Side-chain changes in a minibinder against a Propylenella binzhouense zinc-dependent protease

The surface this binder covers on the Zn-dependent protease from Propylenella binzhouense runs from an exposed strand edge, across a histidine-rich helix, to a largely hydrophobic patch bordered by a short helix and a loop. The 64-residue minibinder lays a strand along that edge and spreads three helices over the rest. All structures and effects on binding described here come from computer modelling of the interface, and none has been measured.

Target sequence: MSHASGRRPGLPPYRLPSIEDFERMAAAAYGRLPPEFRALTGEIEIRVAELPDRDALEDLGLDDPLDLMGLFEGVGLAHGSSTPFTGAMPNRIWLYRRPILAYWEEHDERIEAIIEHVLIHEIGHHFGLSDDDMEEIEEEAD

Starting binder: QRKRLGYSRSQYSGETMEEQILKVLRGLKFVLQNSPEARERYEEIAKKNPDADKAFRLVEKLSQ

Co-folded model of the target and the binder:
Amino acid sequence: MSHASGRRPGLPPYRLPSIEDFERMAAAAYGRLPPEFRALTGEIEIRVAELPDRDALEDLGLDDPLDLMGLFEGVGLAHGSSTPFTGAMPNRIWLYRRPILAYWEEHDERIEAIIEHVLIHEIGHHFGLSDDDMEEIEEEAD
Amino acid sequence: QRKRLGYSRSQYSGETMEEQILKVLRGLKFVLQNSPEARERYEEIAKKNPDADKAFRLVEKLSQ
Repeated sequence: MSHASGRRPGLPPYRLPSIEDFERMAAAAYGRLPPEFRALTGEIEIRVAELPDRDALEDLGLDDPLDLMGLFEGVGLAHGSSTPFTGAMPNRIWLYRRPILAYWEEHDERIEAIIEHVLIHEIGHHFGLSDDDMEEIEEEAD
Repeated sequence: QRKRLGYSRSQYSGETMEEQILKVLRGLKFVLQNSPEARERYEEIAKKNPDADKAFRLVEKLSQ
């Protein structure tokens, strides 16, 4: 998949996954999540874009758009029940194609695994977790 | 209030899907212990969905 040759720097390979391929991979990754985990997720919209917008980068204190691989927008699950209809904006996860591809080209990982990691993290935000909440669990080992 | 929270490339750790899911569920347990409002809303979700109820019970039992 990734190519180690330095002879073609800057040339886009035609075989890179498209937006539509990312949409399929995201749906497949979501479908592989345990059913109980998906049940907690509830209603969430999963979207793919080429790059994060400037507002998202500013909100997160990031300078390089290639650094942001995913984004959660919303109030989270605590507020997402039952208001059907009009005017309600969904809880939404964005996957960013170019940042993910850039990471994939630099690392020996499967692109499906990268998408899966991003998706699960953004579901954590949908659950109401901060990055610190998720990191604090990992620090317990000391 | 709508928020924006993200996943930067520096946060990628190489953990398995199962490890990452467990980390998220442990984090959820922490949030539920510290926010009565969040707990109440998750209990409402559990009433409507048996799979969510099962998952909520598993979250409550995570720390050993």

In the starting model, binder residues 3 to 7 pair with the target strand spanning M69 to G74. The binder's first helix lies over target F37, I120 and F127, its second reaches target L40 and L77, and its third sits against target E36, A39 and L40. Each candidate is made from, and compared with, the best design so far, called the parent sequence. Changes always refer to binder positions.

1. R41H together with K54I ranks lower than the parent sequence. In the second helix, H41 rests against target L77, where the arginine only grazed target H79. In the third, I54 still touches target E36 but cannot form the lysine's salt bridge with it. That lost charge pair is a plausible cause, though neither change is tested alone.

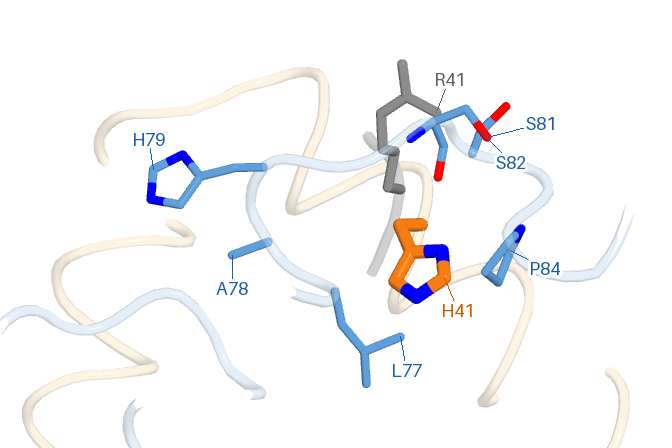
R41H near target L77, A78 and H79, with the old side chain in gray, the new one in orange and target residues in blue. Throughout, dashed lines are the polar contacts of just the one model drawn; the text counts only contacts that most of the models share.

2. Q20L, in the first helix, ranks about the same and is not kept. Leucine lies against target H117 and I120 as glutamine does, but gives up a hydrogen bond to the H117 backbone, while binder F30 picks up target I137. The hydrogen bond seems either dispensable or offset by nonpolar contact.

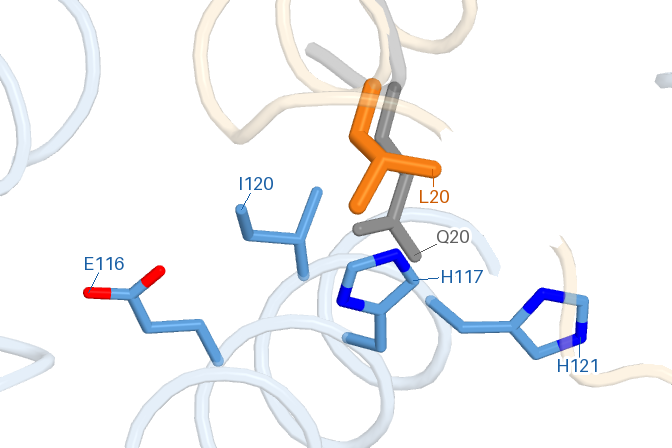
Q20L beside target H117 and I120.

3. I45L is computed to be neutral, so isoleucine stays. This second-helix position loses its contact with target L77 and only brushes target L40, which suggests that little depends on it reaching L77.

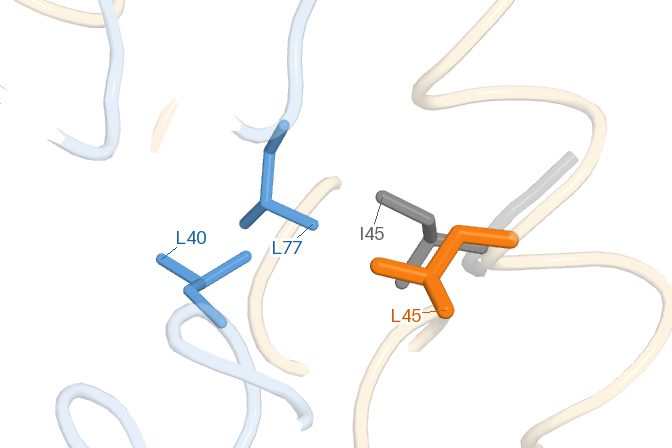
I45L with target L40 and L77.

4. A55G is computed to be favorable and enters the parent sequence. The alanine, in the third helix, presses against target E36 and L40, whereas glycine hardly reaches either. Meanwhile, binder D51 gains contact with target P35, and binder L58 with target E36. Glycine usually costs helix stability, but removing the methyl group may let this helix settle more closely against the target.

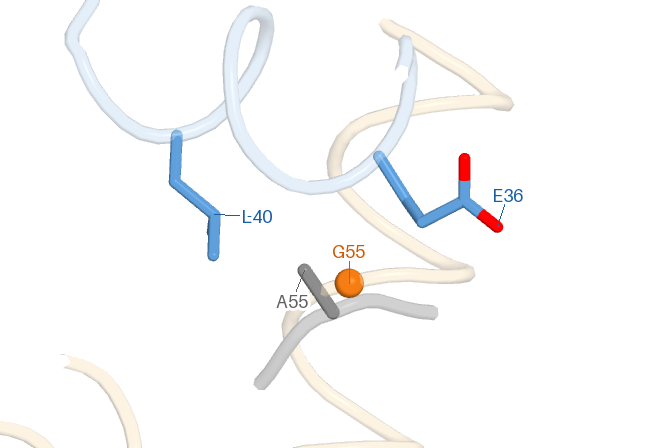
A55G facing target E36 and L40.

5. With Y7R, the ranking is essentially unchanged and tyrosine is retained. Both residues make backbone hydrogen bonds to target M69, G70 and E122. Arginine trades the ring's packing against target M69 and V118 for a hydrogen bond to target H121. Nearby, binder R9 gains a salt bridge to target D67 and binder Q11 loses its bond to target D131. The preserved backbone pairing may be what matters most here.

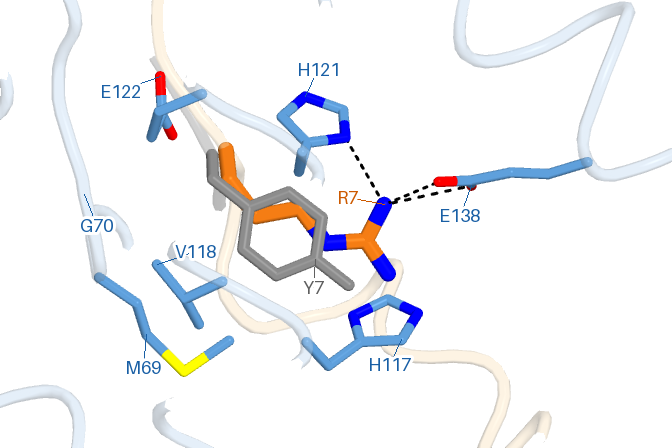
Y7R among target M69, G70, V118, H121 and E122.

6. The candidate combining Y42R and I45L ranks far lower. In the parent sequence, binder Y42 lies against target L40, L77 and A78, and binder I45 also touches L77. The candidate cannot be placed reliably on the target, so its contacts are unknown. Since I45L alone is neutral in candidate 3, suspicion falls on putting a charged arginine into a hydrophobic patch, although a joint effect is possible.

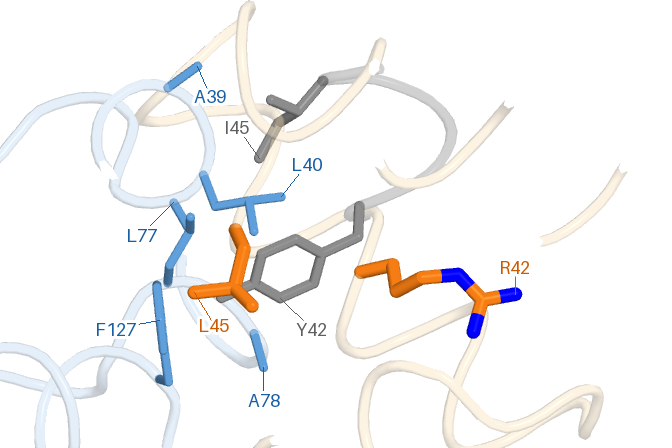
Y42R and I45L laid onto the earlier design's pose, near target L40, L77 and A78.

7. A52S is computed to be strongly unfavorable. Serine keeps the contact with target A39 and even adds a hydrogen bond to its backbone, but binder D51 and L58 lose their contacts with target P35 and E36. The hydroxyl may shift the third helix, costing more than one new hydrogen bond can repay.

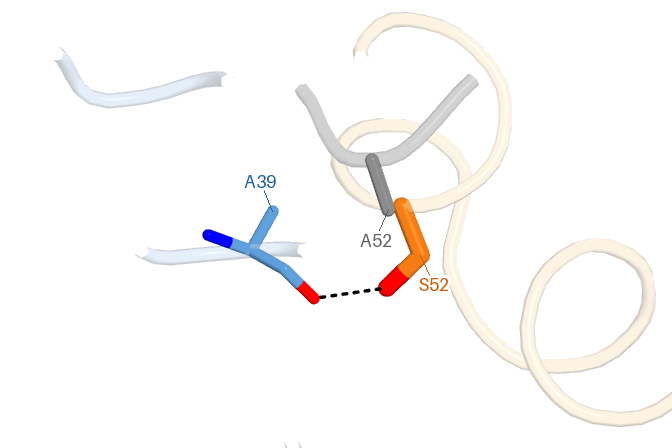
A52S next to target A39.

8. N49F, in the loop before the third helix, ranks far lower. Asparagine only skims target A39, and phenylalanine finds no lasting partner. Binder K54 and L58 both lose target E36, despite gains elsewhere between binder R4 and target E73 and between binder R41 and target G80. Direct contacts at position 49 do not explain the drop, but asparagine may support a turn that positions the helix.

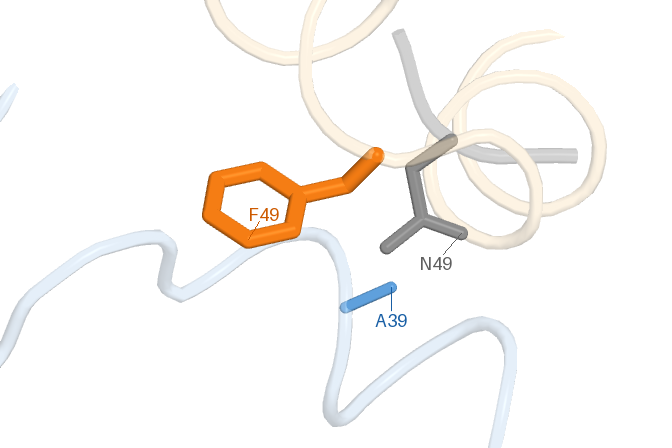
N49F near target A39.

9. R4F, on the binder strand, is computed to be unfavorable. Arginine forms salt bridges with target D59 and E73. Phenylalanine touches target D55, A56, D59, L71 and E73, but offers no charge to the three acidic residues among them. This site appears to prefer a positive partner to an aromatic one.

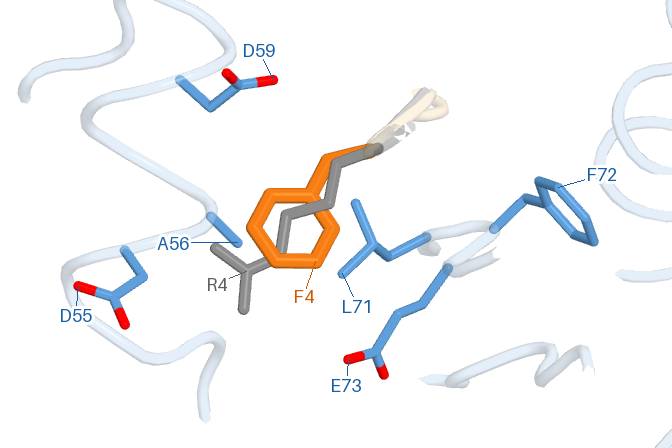
R4F amid target D55, D59, L71 and E73.

10. Y42L ranks higher and is carried forward. Of the tyrosine's target partners, L40, L77 and A78, leucine keeps only L40. Binder R41 now meets target L77 in place of binder I45, and binder M17 loses target E116. These contacts do not readily explain a gain. A smaller nonpolar side chain may simply fit better, a reading that also suits the arginine result in candidate 6.

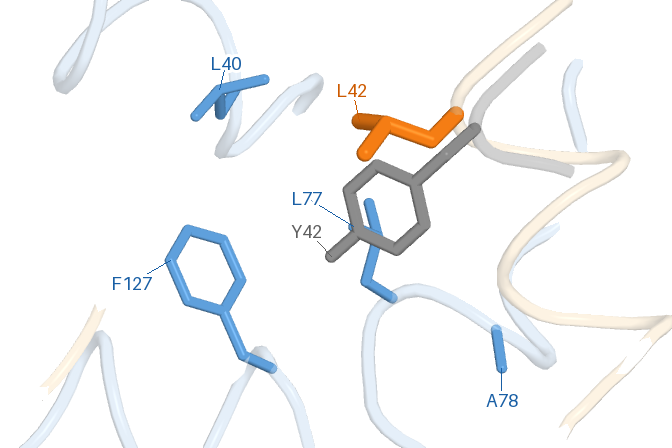
Y42L with target L40, L77, A78 and F127.

11. L5E leaves the ranking about level and is set aside. The backbone bond to target F72 and the contact with target H125 both persist, and glutamate adds a hydrogen bond to that histidine. As at binder position 7, strand pairing seems to outweigh side-chain identity.

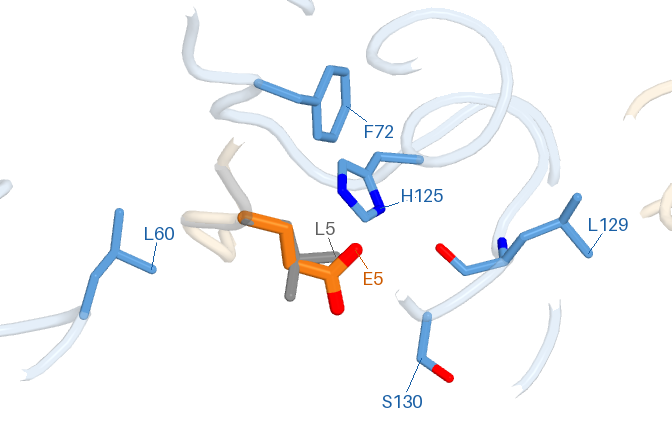
L5E beside target F72 and H125.

12. Made together, S8K and F30K are computed to be favorable, and both join the parent sequence. On the strand, K8 reaches target L62, where serine only grazed target D67, L68 and M69. In the first helix, K30 forms a salt bridge with target E140, replacing a phenylalanine with no stable contact, while binder K23 loses its bridge to target E138. Added positive charge plausibly suits this acidic target, but the gain cannot be assigned to either change.

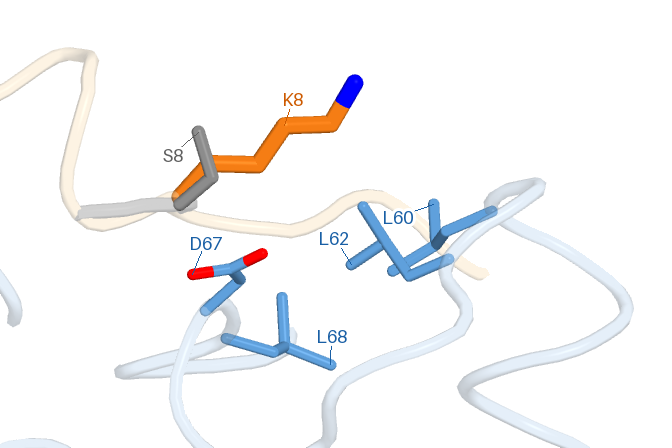
S8K near target L60, L62, D67 and L68.

13. K30L ranks about the same, so lysine remains. The salt bridge to target E140 disappears and leucine makes only glancing contact with target I137. That bridge therefore seems unnecessary for the previous gain, which could reflect the lysine at binder position 8, the removal of phenylalanine, or both.

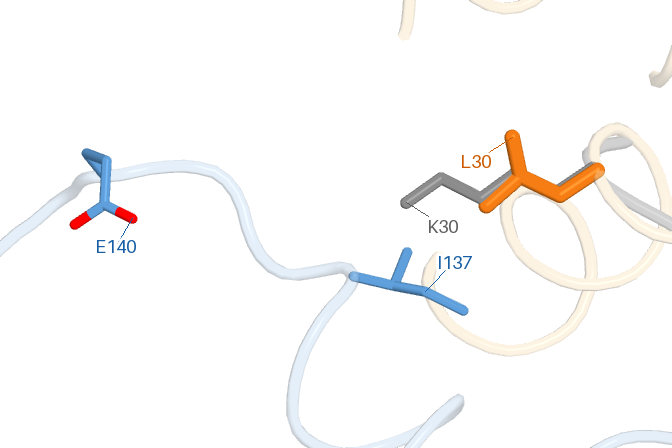
K30L with target I137 and E140.

14. V31I is computed to make no real difference and is not adopted. Valine, in the first helix, sits at the fringe of target F127, G128 and L129, and the larger isoleucine makes fuller contact with the last two. The extra packing brings no predicted benefit.

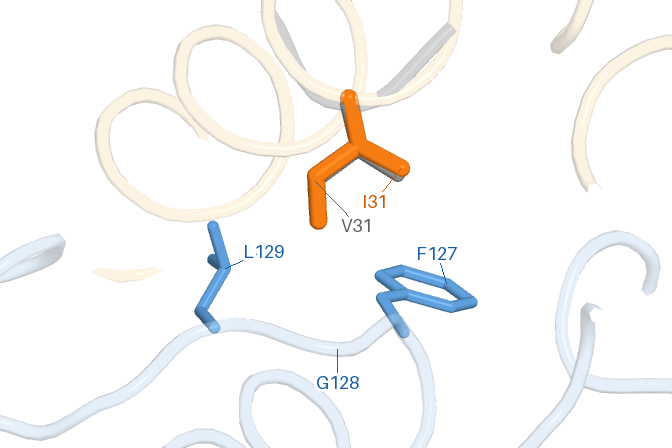
V31I against target F127, G128 and L129.

15. Pairing R26L with R41M gives a candidate that ranks level with the parent sequence, which keeps both arginines. Binder L26 rests on target I137, which the arginine scarcely reached, and binder M41 preserves the contact with target L77. That contact probably needs only the nonpolar stretch that arginine and methionine share, though the two changes could mask each other.

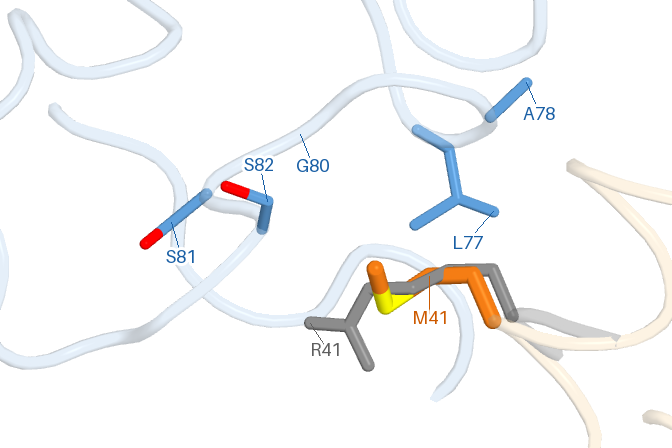
R41M near target L77, A78 and G80.

16. L5Q is computed to be neutral, and leucine stays. Glutamine holds the same backbone bond to target F72 and the same contact with target H125. Nonpolar, acidic and neutral polar side chains thus rank alike here, as expected if the position works mainly through its backbone.

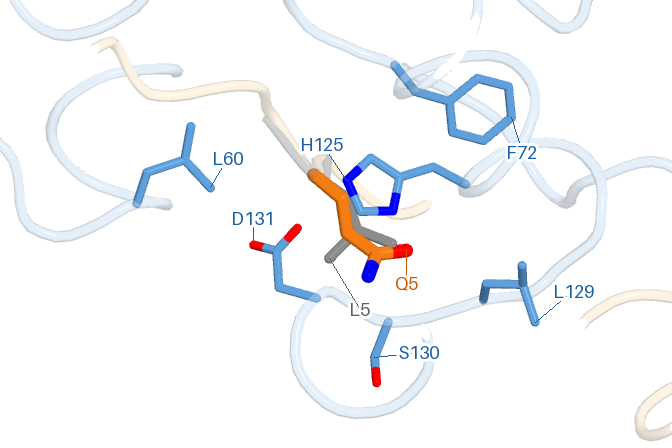
L5Q beside target F72 and H125.

17. K8R ranks neither clearly higher nor lower and is left out. Arginine lies against target L62 just as lysine does, so either long, basic side chain appears to serve.

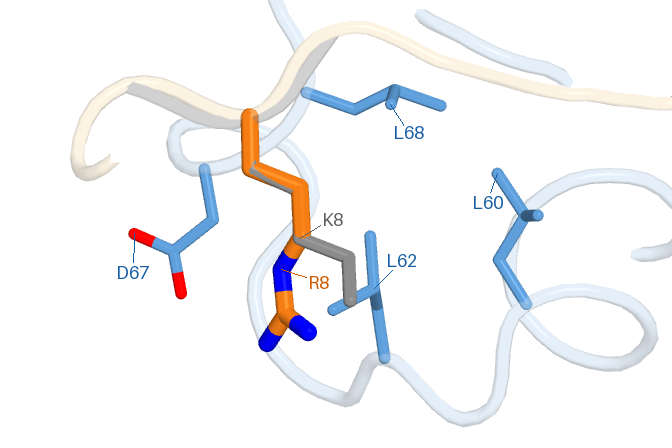
K8R near target L60 and L62.

18. G55K is computed to be highly unfavorable. Glycine sits just at the edge of target E36 and L40, whereas lysine lightly touches target A39 and G42. Binder D51 and A52 lose target P35 and A39, and binder L58 now meets target L40. The long side chain probably displaces the third helix, consistent with glycine outranking even alanine here.

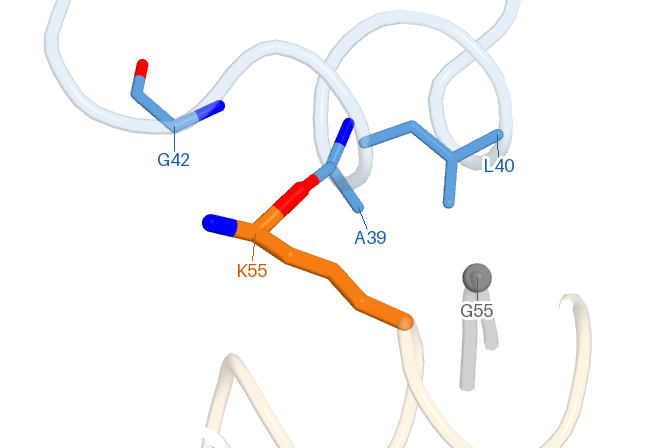
G55K near target A39, L40 and G42, with the old binder laid onto the new pose.

19. Y12I, in the loop after the strand, ranks about the same and is not kept. Isoleucine retains contact with target M69, Y103 and H117, but loses the tyrosine's packing against target E109 and I114 and its hydrogen bonds to E109 and H117. Binder Q20 gains a hydrogen bond to target H117. The shared nonpolar contacts may be enough, perhaps helped by that new bond.

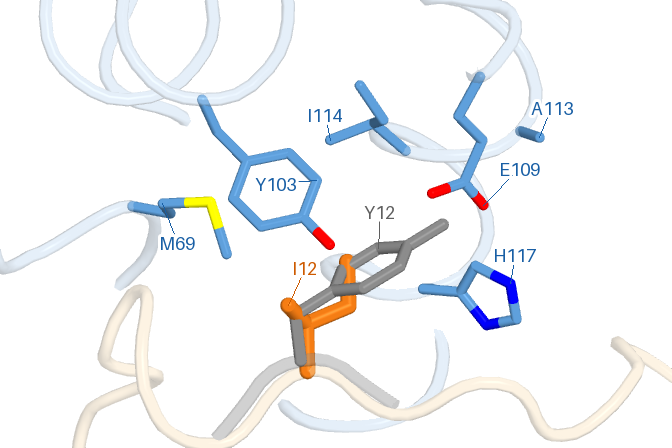
Y12I among target M69, Y103, E109, I114 and H117.

The best design carries S8K, F30K, Y42L and A55G. It ranks far higher than the starting binder, and its interface is predicted with confidence.

Final binder: QRKRLGYKRSQYSGETMEEQILKVLRGLKKVLQNSPEARERLEEIAKKNPDADKGFRLVEKLSQ

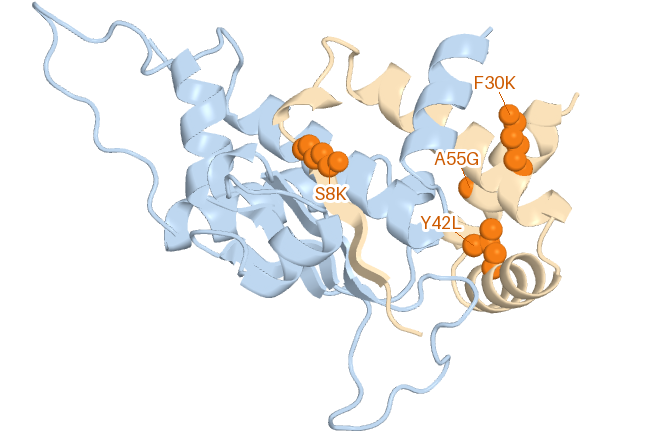
The final complex, with the target in pale blue, the binder in pale orange and the side chains that differ from the start as orange spheres.

The predictions favor a binder whose strand pairs with target M69 to G74. Binder positions 5 and 7 tolerate the different side chains tried, all of which preserve that pairing. Position 4 does better with arginine than phenylalanine facing target D59 and E73, and position 8 accepts either lysine or arginine. In the first helix, binder I21, V24, L25 and L28 cover the hydrophobic surface around target F37, I120 and F127, although their importance is inferred from contacts alone. Binder positions 12, 20, 30 and 31 leave room for variation.

The sharpest predicted preferences lie around target E36, A39 and L40. Here the models favor a compact hydrophobic residue such as leucine at binder position 42, asparagine over phenylalanine at 49, alanine at 52 and glycine at 55. They argue against bulk at 55, a hydroxyl at 52 and probably a charge at 42, and they give more weight to a closely seated third helix than to an extra hydrogen bond.